# Nanobody design against a Lactobacillales DUF1706 domain-containing protein

Target, the DUF1706 domain-containing protein or one domain of it: MKTYTDKAELVKEIKNSYQKYIDEFEEIPEELSDKQVENVDRTPSENLSYQLGWLSLLLDWETTEQQGLNVFTPAKGYKWNNLGGLYKSFYNEYGKLTLFEQKECLDKKVVDLCIWIVK

Starting nanobody, numbered sequentially rather than by an antibody scheme: QVQLVESGGGLVQAGGSLRLSCAASGNISGFDPMGWYRQTPGSQRELVATILVDDLDSAGNTNYVDSVKGRFTISGDNAKNTVYLQMSSLKPEDTAVYYCNLEAFIPRRLGEYDYWGQGTQVTVSS

In silico complex, binder last:
């Protein structure tokens, strides 16, 4: 069982993890957004889309639950035994964005998550 | 970096019970869903059970493959960063290597999407 002090440490760790993650994209130009990165099984755009999808769902679950509505996990129309289909839906939705737009959106979602944790 | 260590496997007679444990360490959040998968030689790894722990509480959304419903129970202990699989009414077809899994909802490193333990063997004799 975590306390408020544990929540502050959790937020600190999330921010540190995120910074390390997003720094890896600093040198990746937009023309390589859909290109396979050496020793990584997803493209830069697919990497960001995966994280955007999960963080968006997590925030949506919390908002839906606070409104007293039913939450469908992992997502409406998807089951835990077919996450591959869910990931493809993330790529389709967020792959329309540039890497810059994906990074901006992910920045905001990480901030929103951290705010939510400490409430 | 996240590490997962399974324990609790072994040999058991049909109808018996086992409790698997998965201790998680490293940069872990209460929002990363965890699960148990199993695999027999020559087959694909199959889902057994998942648990999603909402916020910092242990009251999570659980999910099971049909073949284990009513026999297996997944649970978590956030104080110990541990997920359990209680297996009851075991059948010979439950014989497999059982793997613990964590999906990386919280961004950590490029290319790190999921984490897996080393596996623990469960053998159910007829």
């Amino acid at each position: 069982m975590k306390t408020y002090t544990d929540k502050a440490e959790l937020v600190k760790e999330i921010k540190n993890s995120y910074q390390k993650y997003i720094d890896e994209f600093e040198e990746i130009p937009e023309e390589l957004s859909d290109k396979q990165v050496e020793n990584v099984d997803r493209t830069p755009s697919e990497n960001l889309s995966y994280q955007l999808g999960w963080l968006s769902l997590l925030l949506d679950w919390e908002t839906t639950e606070q409104q007293g509505l039913n939450v469908f996990t992992p997502a409406k129309g998807y089951k835990w035994n077919n996450l591959g289909g869910l990931y493809k839906s993330f790529y389709n939705e967020y792959g329309k964005l540039t890497l810059f737009e994906q990074k901006e959106c992910l920045d905001k979602k990480v901030v929103d998550l951290c705010i939510w944790i400490v409430k | 970096q996240v590490q997962l260590v399974e324990s609790g496997g072994g040999l058991v007679q049909a109808g018996g019970s086992l409790r698997l444990s998965c201790a998680a360490s490293g940069n872990i959040s209460g929002f990363d869903p965890m699960g148990w998968y199993r695999q027999t030689p020559g087959s694909q790894r199959e889902l057994v059970a998942t648990i999603l722990v909402d916020d910092l509480d242990s009251a999570g959304n659980t999910n099971y493959v049909d073949s284990v419903k009513g026999r297996f129970t997944i649970s978590g202990d956030n104080a110990k960063n541990t997920v359990y699989l209680q297996m009851s009414s075991l059948k010979p077809e439950d014989t497999a290597v059982y793997y613990c899994n964590l999906e990386a909802f919280i961004p950590r490193r490029l290319g790190e999407y999921d984490y897996w333990g080393q596996g623990t063997q469960v053998t159910v004799s007829s």

All structures here are computed, and every statement about binding is a prediction drawn from them rather than a measurement.

## Candidate 1: Asn27→His

Asn27→His versus the starting design: predicted better. The starting nanobody has no reliable placement on the target, whereas the candidate has CDR1 His27 resting against target Glu13. An imidazole offers a flat, polar surface that suits an acidic neighbour, though one contact hardly explains a whole pose. This candidate becomes the incumbent, the best design so far.

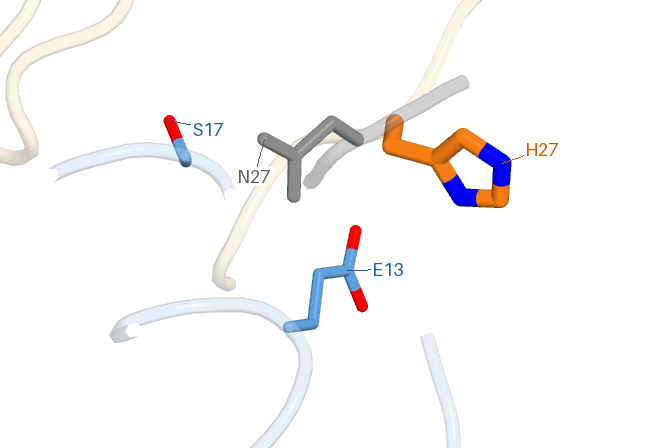
Asn27→His near target Glu13 and Ser17, with the old side chain gray, the new one orange and target residues blue. The close-ups each come from a single predicted structure, whose polar contacts are dashed; the text follows the consensus of the predictions, so the two can differ.

## Candidate 2: Arg108→Thr

For Arg108→Thr, the model expects binding to fall. In the incumbent, CDR3 Arg108 only grazes target Ser17, Lys20 and Tyr21, yet with threonine the complex can no longer be placed confidently. Such faint contacts do not explain the loss. The edit is set aside.

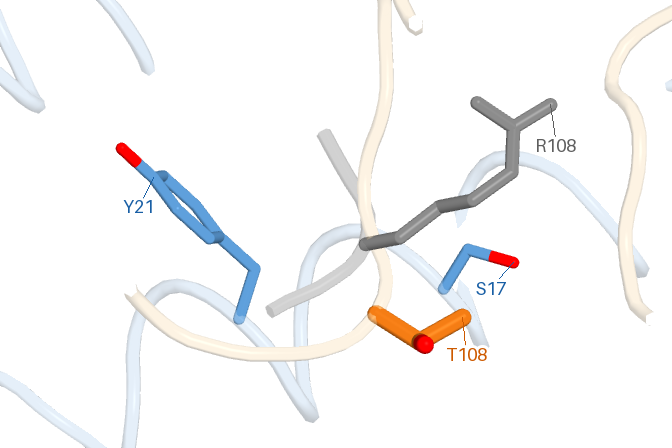
Arg108→Thr with target Ser17 and Tyr21.

## Candidate 3: Arg108→Thr/Leu110→Met

Predicted binding after Arg108→Thr/Leu110→Met: improved. Binder Thr108 now sits against target Ser17 and Lys20. Met110 keeps leucine's backbone hydrogen bond to target Glu24 and its packing on Glu24, Phe25 and Asn47, and also reaches Val40.

The rest of CDR3 adjusts. A backbone hydrogen bond to target Gln51 passes from binder Ala104 to Phe105, which also meets target Leu58. Binder Tyr113 gains a hydrogen bond to target Tyr21, while binder Pro107 loses its contacts with target Ser17 and Tyr18.

Since Thr108 alone fares worse, methionine makes the difference on this background, perhaps because its flexible chain extends further over the hydrophobic patch. Both edits enter the incumbent.

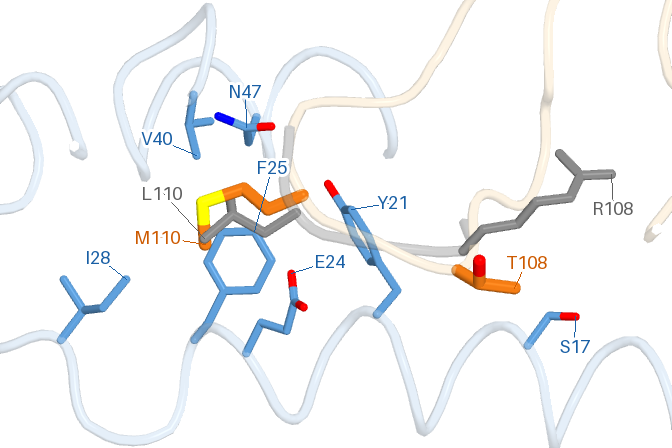
Arg108→Thr/Leu110→Met with target Ser17, Tyr21, Glu24, Phe25, Val40 and Asn47.

## Candidate 4: Asp54→Tyr

Asp54→Tyr versus the incumbent: predicted better. CDR2 Asp54 has no persistent contact, but tyrosine lies against target Trp61, Glu62, Glu65 and Val71 and hydrogen-bonds to Glu65. Binder Leu52 also gains target Thr73, although binder Asp55 ends up close to the similarly charged target Glu65. A neutral ring with a hydroxyl plausibly suits this mixed hydrophobic and acidic surface better than a short carboxylate. Tyr54 is carried forward.

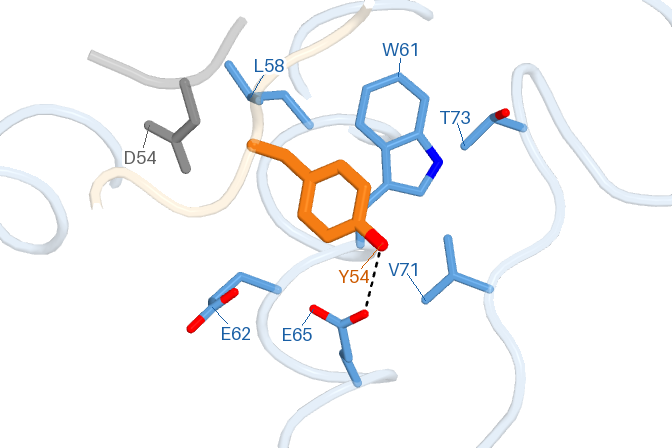
Asp54→Tyr, with the old binder laid onto the new pose, beside target Trp61, Glu62, Glu65 and Val71.

## Candidate 5: Phe31→Arg/Ala104→Pro

For Phe31→Arg/Ala104→Pro, the model expects binding to fall sharply. CDR1 Phe31 nestles among target Leu10, Leu58, Trp116 and Ile117, whereas arginine only brushes Leu10. In CDR3, Ala104 skims target Tyr50 and proline skims Gln51, while neighbouring binder Glu103 loses target Leu83. A charge in the hydrophobic cluster and a constrained CDR3 backbone could both hurt, and the pair cannot separate them. Neither edit is kept.

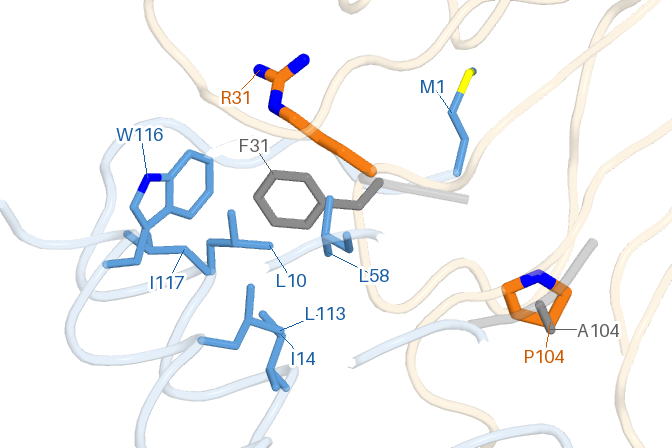
Phe31→Arg/Ala104→Pro with target Leu10, Leu58, Trp116 and Ile117.

## Candidate 6: Met110→Ala

Predicted binding after Met110→Ala: reduced. In the incumbent's model, Met110 spans target Glu24, Phe25, Val37, Val40 and Asn47. Alanine touches Tyr21, Glu24 and Phe25, but loses both valines, Asn47 and the backbone hydrogen bond to Glu24. As in the comparison with leucine, reach appears to matter here. Met110 stays.

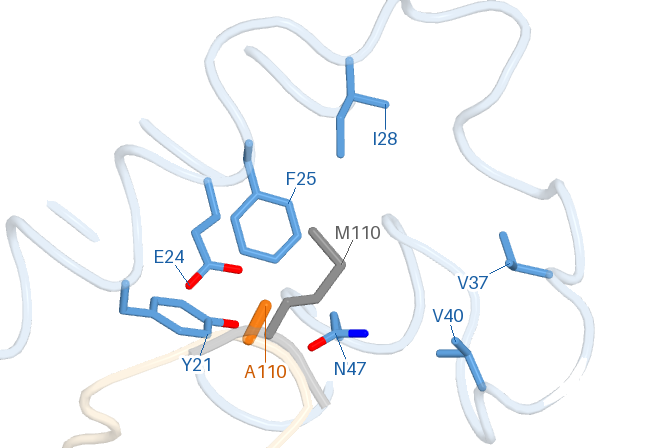
Met110→Ala with target Tyr21, Glu24, Phe25, Val37, Val40 and Asn47.

## Candidate 7: Arg109→Leu

Arg109→Leu versus the incumbent: predicted much worse. CDR3 Arg109 lies against target Glu24, while leucine makes only a glancing contact with Lys20. Other binder residues let go too: Phe105 of target Trp61, Thr108 of target Ser17, and Met110 of its backbone hydrogen bond to target Glu24. A positive side chain beside that glutamate may help seat the whole loop. Arg109 is retained.

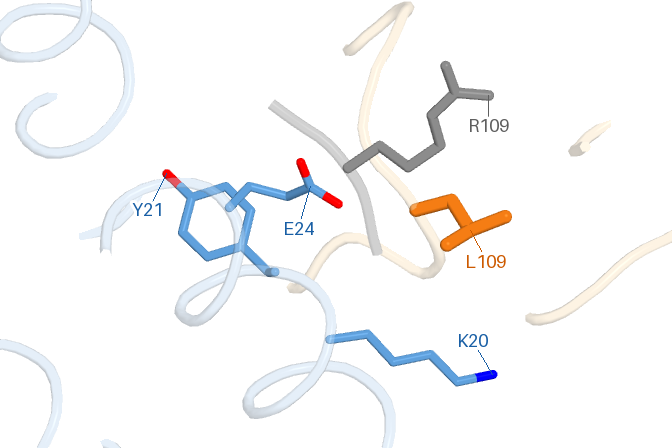
Arg109→Leu with target Lys20, Tyr21 and Glu24.

## Candidate 8: Tyr54→Gln

For Tyr54→Gln, the model expects binding to fall. Tyrosine's close packing and its hydrogen bond to target Glu65 give way to light touches on target Trp61, Glu65, Val71 and Thr73. Glutamine can donate hydrogen bonds, but it lacks the broad, rigid face that this surface seems to favor. The incumbent stands.

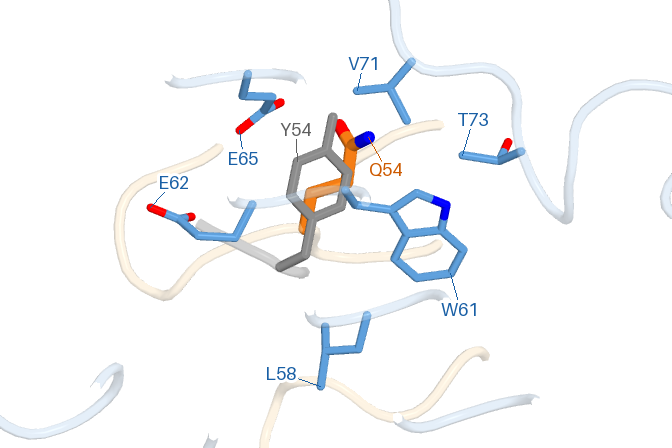
Tyr54→Gln with target Trp61, Glu62, Glu65, Val71 and Thr73.

## Candidate 9: Tyr54→His

Predicted binding after Tyr54→His: reduced. Histidine preserves the packing on target Trp61 and Glu65 and the hydrogen bond to Glu65, but misses Glu62 and Val71. Binder framework Asn63 also loses its hydrogen bond to target Thr73. A ring and a donor are apparently not enough without tyrosine's greater coverage. Tyr54 stays.

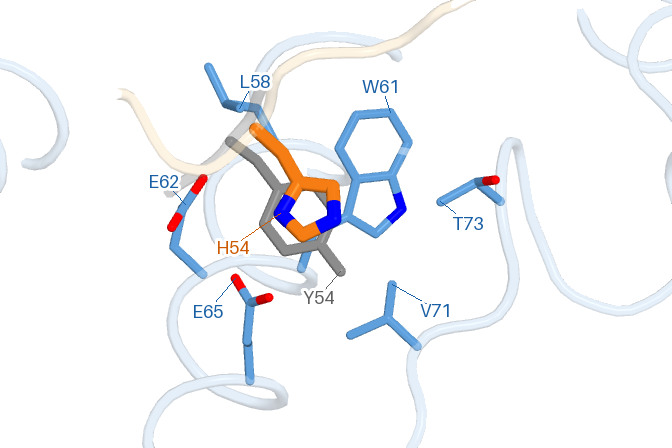
Tyr54→His with target Trp61, Glu62, Glu65, Val71 and Thr73.

## Candidate 10: Phe105→Tyr

Phe105→Tyr versus the incumbent: predicted much worse. CDR3 Phe105 packs against target Trp54, Leu58 and Trp61, and with tyrosine the model finds no dependable pose. The only addition is a hydroxyl, which may lack room or a polar partner among these hydrophobic side chains. The edit is dropped.

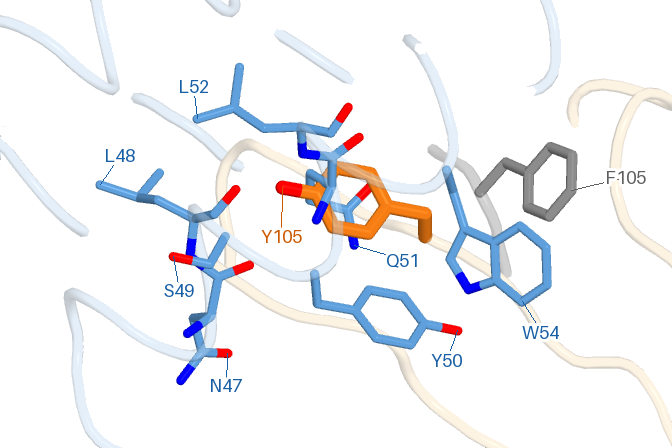
Phe105→Tyr, with the variant laid onto the earlier design's pose, near target Tyr50, Gln51 and Trp54.

## Candidate 11: Thr108→Leu

For Thr108→Leu, the model expects binding to hold. Both side chains rest on target Ser17, although the backbone-to-backbone hydrogen bond between binder Thr108 and target Tyr21 is not seen with leucine. In this context the position seems to accept either a small polar or a larger hydrophobic residue. With no clear gain, the incumbent keeps Thr108.

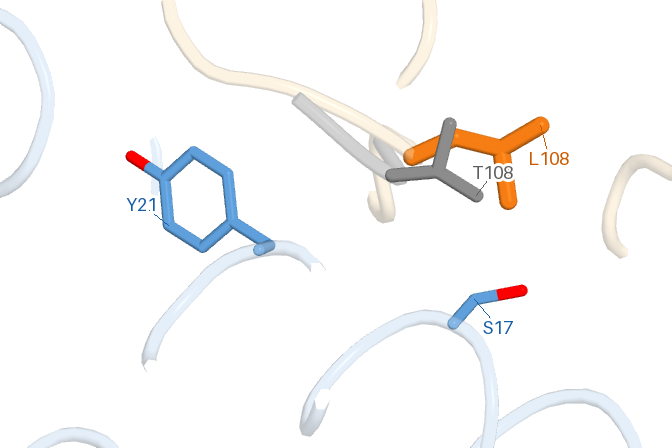
Thr108→Leu with target Ser17 and Tyr21.

## Candidate 12: Gly111→Pro

Predicted binding after Gly111→Pro: greatly reduced. The backbone of CDR3 Gly111 hydrogen-bonds to target Asn47, and the proline variant cannot be positioned with confidence. Proline has no amide hydrogen and cannot adopt many of glycine's backbone angles, and either limitation could disrupt this part of the loop. Gly111 stays.

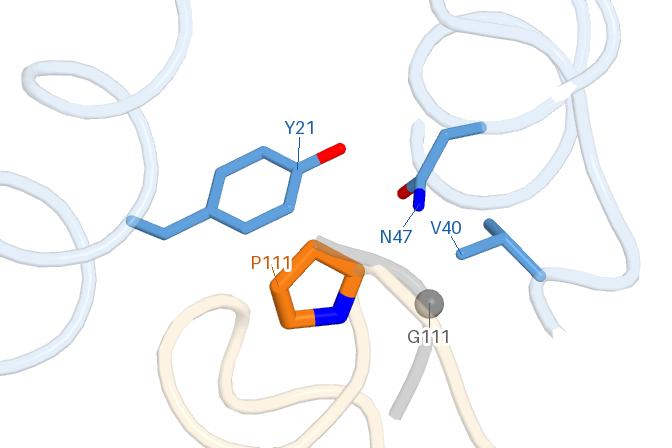
Gly111→Pro with target Tyr21, Val40 and Asn47.

## Candidate 13: Asp55→His

Asp55→His versus the incumbent: predicted about equivalent. CDR2 Asp55 touches target Glu62 and sits near the negative charges of both Glu62 and Glu65. Histidine removes that pairing of like charges but only grazes the two glutamates and target Trp116. The repulsion may be mild, or its relief may be offset by looser packing. Asp55 remains.

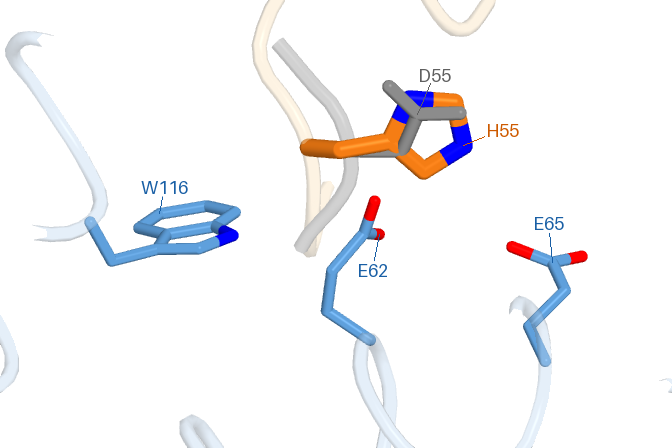
Asp55→His with target Glu62, Glu65 and Trp116.

## Candidate 14: Phe31→Gly/Leu56→Ile

For Phe31→Gly/Leu56→Ile, the model expects binding to fall. Glycine gives up all of Phe31's packing on target Leu10, Leu58, Trp116 and Ile117. In CDR2, Ile56 settles against target Lys7 and Leu10, where leucine only brushes Lys7 and Ile117.

Elsewhere, binder Asp57 gains a salt bridge to target Lys7 and binder Ile106 meets target Ser17. Binder Tyr54 loses target Val71, and binder Asn61 loses its hydrogen bond to target Thr73. Removing the phenyl ring is a plausible cause of the decline, but neither edit is tested alone. Both are discarded.

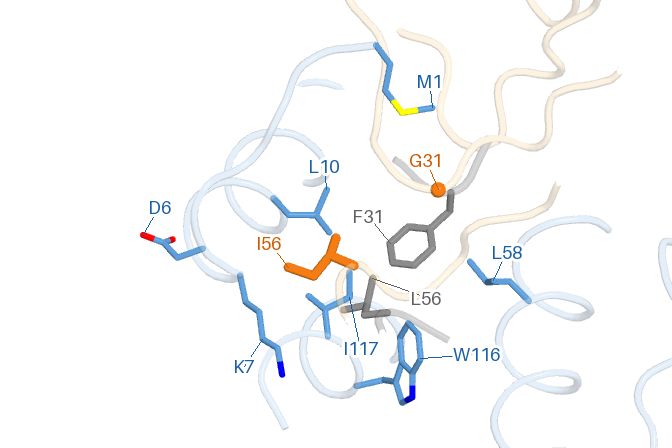
Phe31→Gly/Leu56→Ile with target Lys7, Leu10, Leu58, Trp116 and Ile117.

## Candidate 15: Ser29→Val

Predicted binding after Ser29→Val: essentially unchanged. CDR1 Ser29 is in marginal contact with target Leu10, while valine packs on target Ile14 and binder Leu56 picks up target Leu10. These hydrophobic pairings look suitable, and the contacts do not explain why they bring no benefit. Ser29 stays.

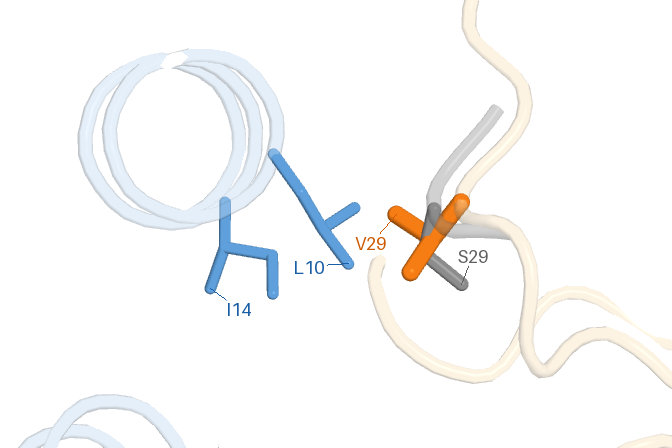
Ser29→Val with target Leu10 and Ile14.

## Candidate 16: Ile106→Val/Tyr113→Glu

Ile106→Val/Tyr113→Glu versus the incumbent: predicted much worse. CDR3 Ile106 packs on target Ile14 and Leu55. Binder Tyr113 lies against target Arg42, Asn47 and Tyr50, with a hydrogen bond to Asn47 and a backbone one to Tyr50. The candidate has no trustworthy pose. Valine shortens one hydrophobic contact and glutamate replaces a broad ring with a charge, so either could be responsible. Neither is kept.

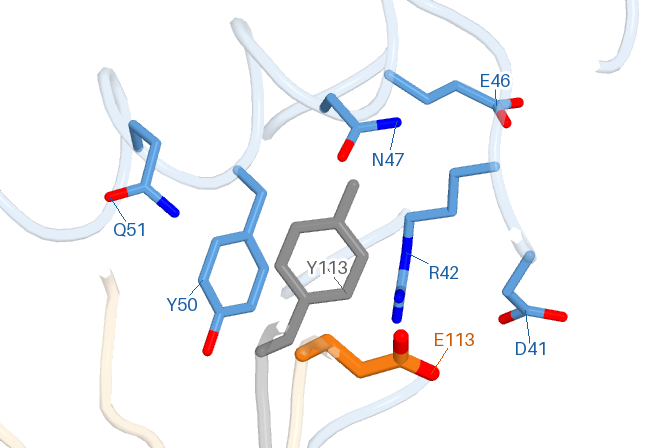
Tyr113→Glu, with the variant laid onto the earlier design's pose, near target Arg42, Asn47 and Tyr50.

## Candidate 17: Ile106→Arg

For Ile106→Arg, the model expects binding to fall steeply. This edit alone leaves the nanobody without a reliable placement. Isoleucine's partners, target Ile14 and Leu55, are both aliphatic, so a long, charged side chain probably fits them poorly in both shape and polarity. Ile106 is retained.

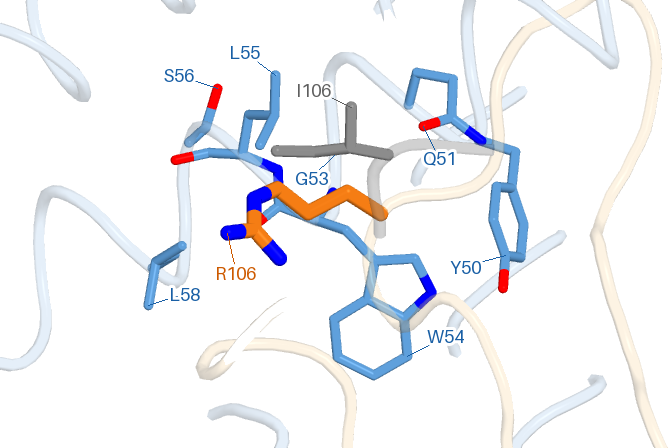
Ile106→Arg, with the variant laid onto the earlier design's pose, near target Gln51, Trp54, Leu55 and Leu58.

## Candidate 18: Gly30→Pro

Predicted binding after Gly30→Pro: greatly improved. CDR1 Gly30 hardly contacts target Met1, whereas proline rests on target Leu10. Binder Phe31 gains target Leu113, binder Thr108 gains target Lys20, and binder Tyr113 gains target Gln51. Binder Glu103 loses target Leu83, and binder Phe105 loses target Leu58.

Proline adds hydrophobic surface and may hold CDR1 in a shape that presents Phe31 well. Unlike Gly111, this glycine has no backbone hydrogen bond to the target to lose. The candidate becomes the incumbent.

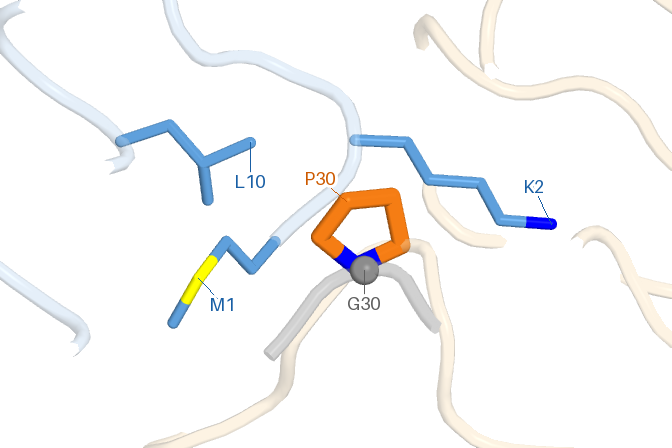
Gly30→Pro with target Met1, Lys2 and Leu10.

## The resulting design

The best design overall is candidate 18, which carries Asn27→His/Gly30→Pro/Asp54→Tyr/Arg108→Thr/Leu110→Met. It has a confidently modelled interface and is predicted to bind far better than the start.

Final sequence: QVQLVESGGGLVQAGGSLRLSCAASGHISPFDPMGWYRQTPGSQRELVATILVYDLDSAGNTNYVDSVKGRFTISGDNAKNTVYLQMSSLKPEDTAVYYCNLEAFIPTRMGEYDYWGQGTQVTVSS

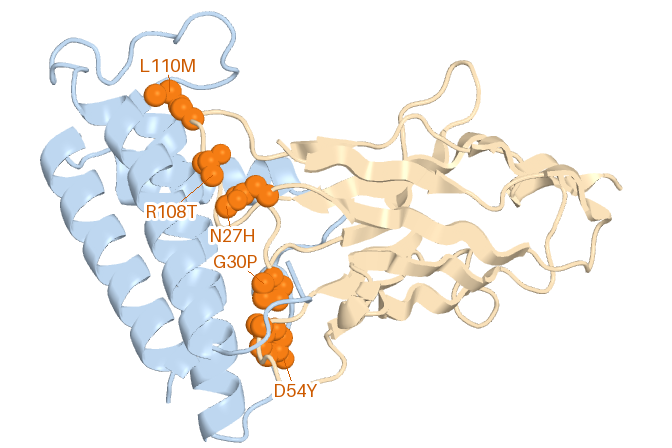
The whole final complex, with the target pale blue, the binder pale orange and side chains that differ from the start as orange spheres.

## What the predictions favor against this target

The predictions favor a CDR3 that lays hydrophobic side chains on the target's helices: Phe105 against target Trp54 and Trp61, Ile106 against target Ile14, and a long, flexible Met110 across target Phe25, Val37 and Val40. Polar contacts accompany these. In the final model, binder Arg109 forms a salt bridge with target Glu24, the Gly111 backbone bonds to target Asn47, and binder Tyr113 hydrogen-bonds to target Tyr21 and Asn47.

In CDR1, they favor a rigid Pro30 on target Leu10 and a polar His27, which finally hydrogen-bonds to target Ser17. Binder Phe31 covers target Leu58, Leu113 and Ile117, though its contribution is never isolated. In CDR2, position 54 prefers tyrosine's large ring across target Trp61, Glu62, Glu65 and Val71. Binder Pro33, Leu47, Thr50, Leu52 and Asn63 surround target Trp80, but remain untested.

The binder substitutions to avoid are a hydroxyl at 105, arginine at 106, leucine at 109, proline at 111, and the smaller side chains tried at 54 and 110. Positions 29, 55 and 108 each tolerate an alternative without predicted gain, and the outcome at 108 depends on its neighbour: threonine fares poorly with Leu110 and well with Met110.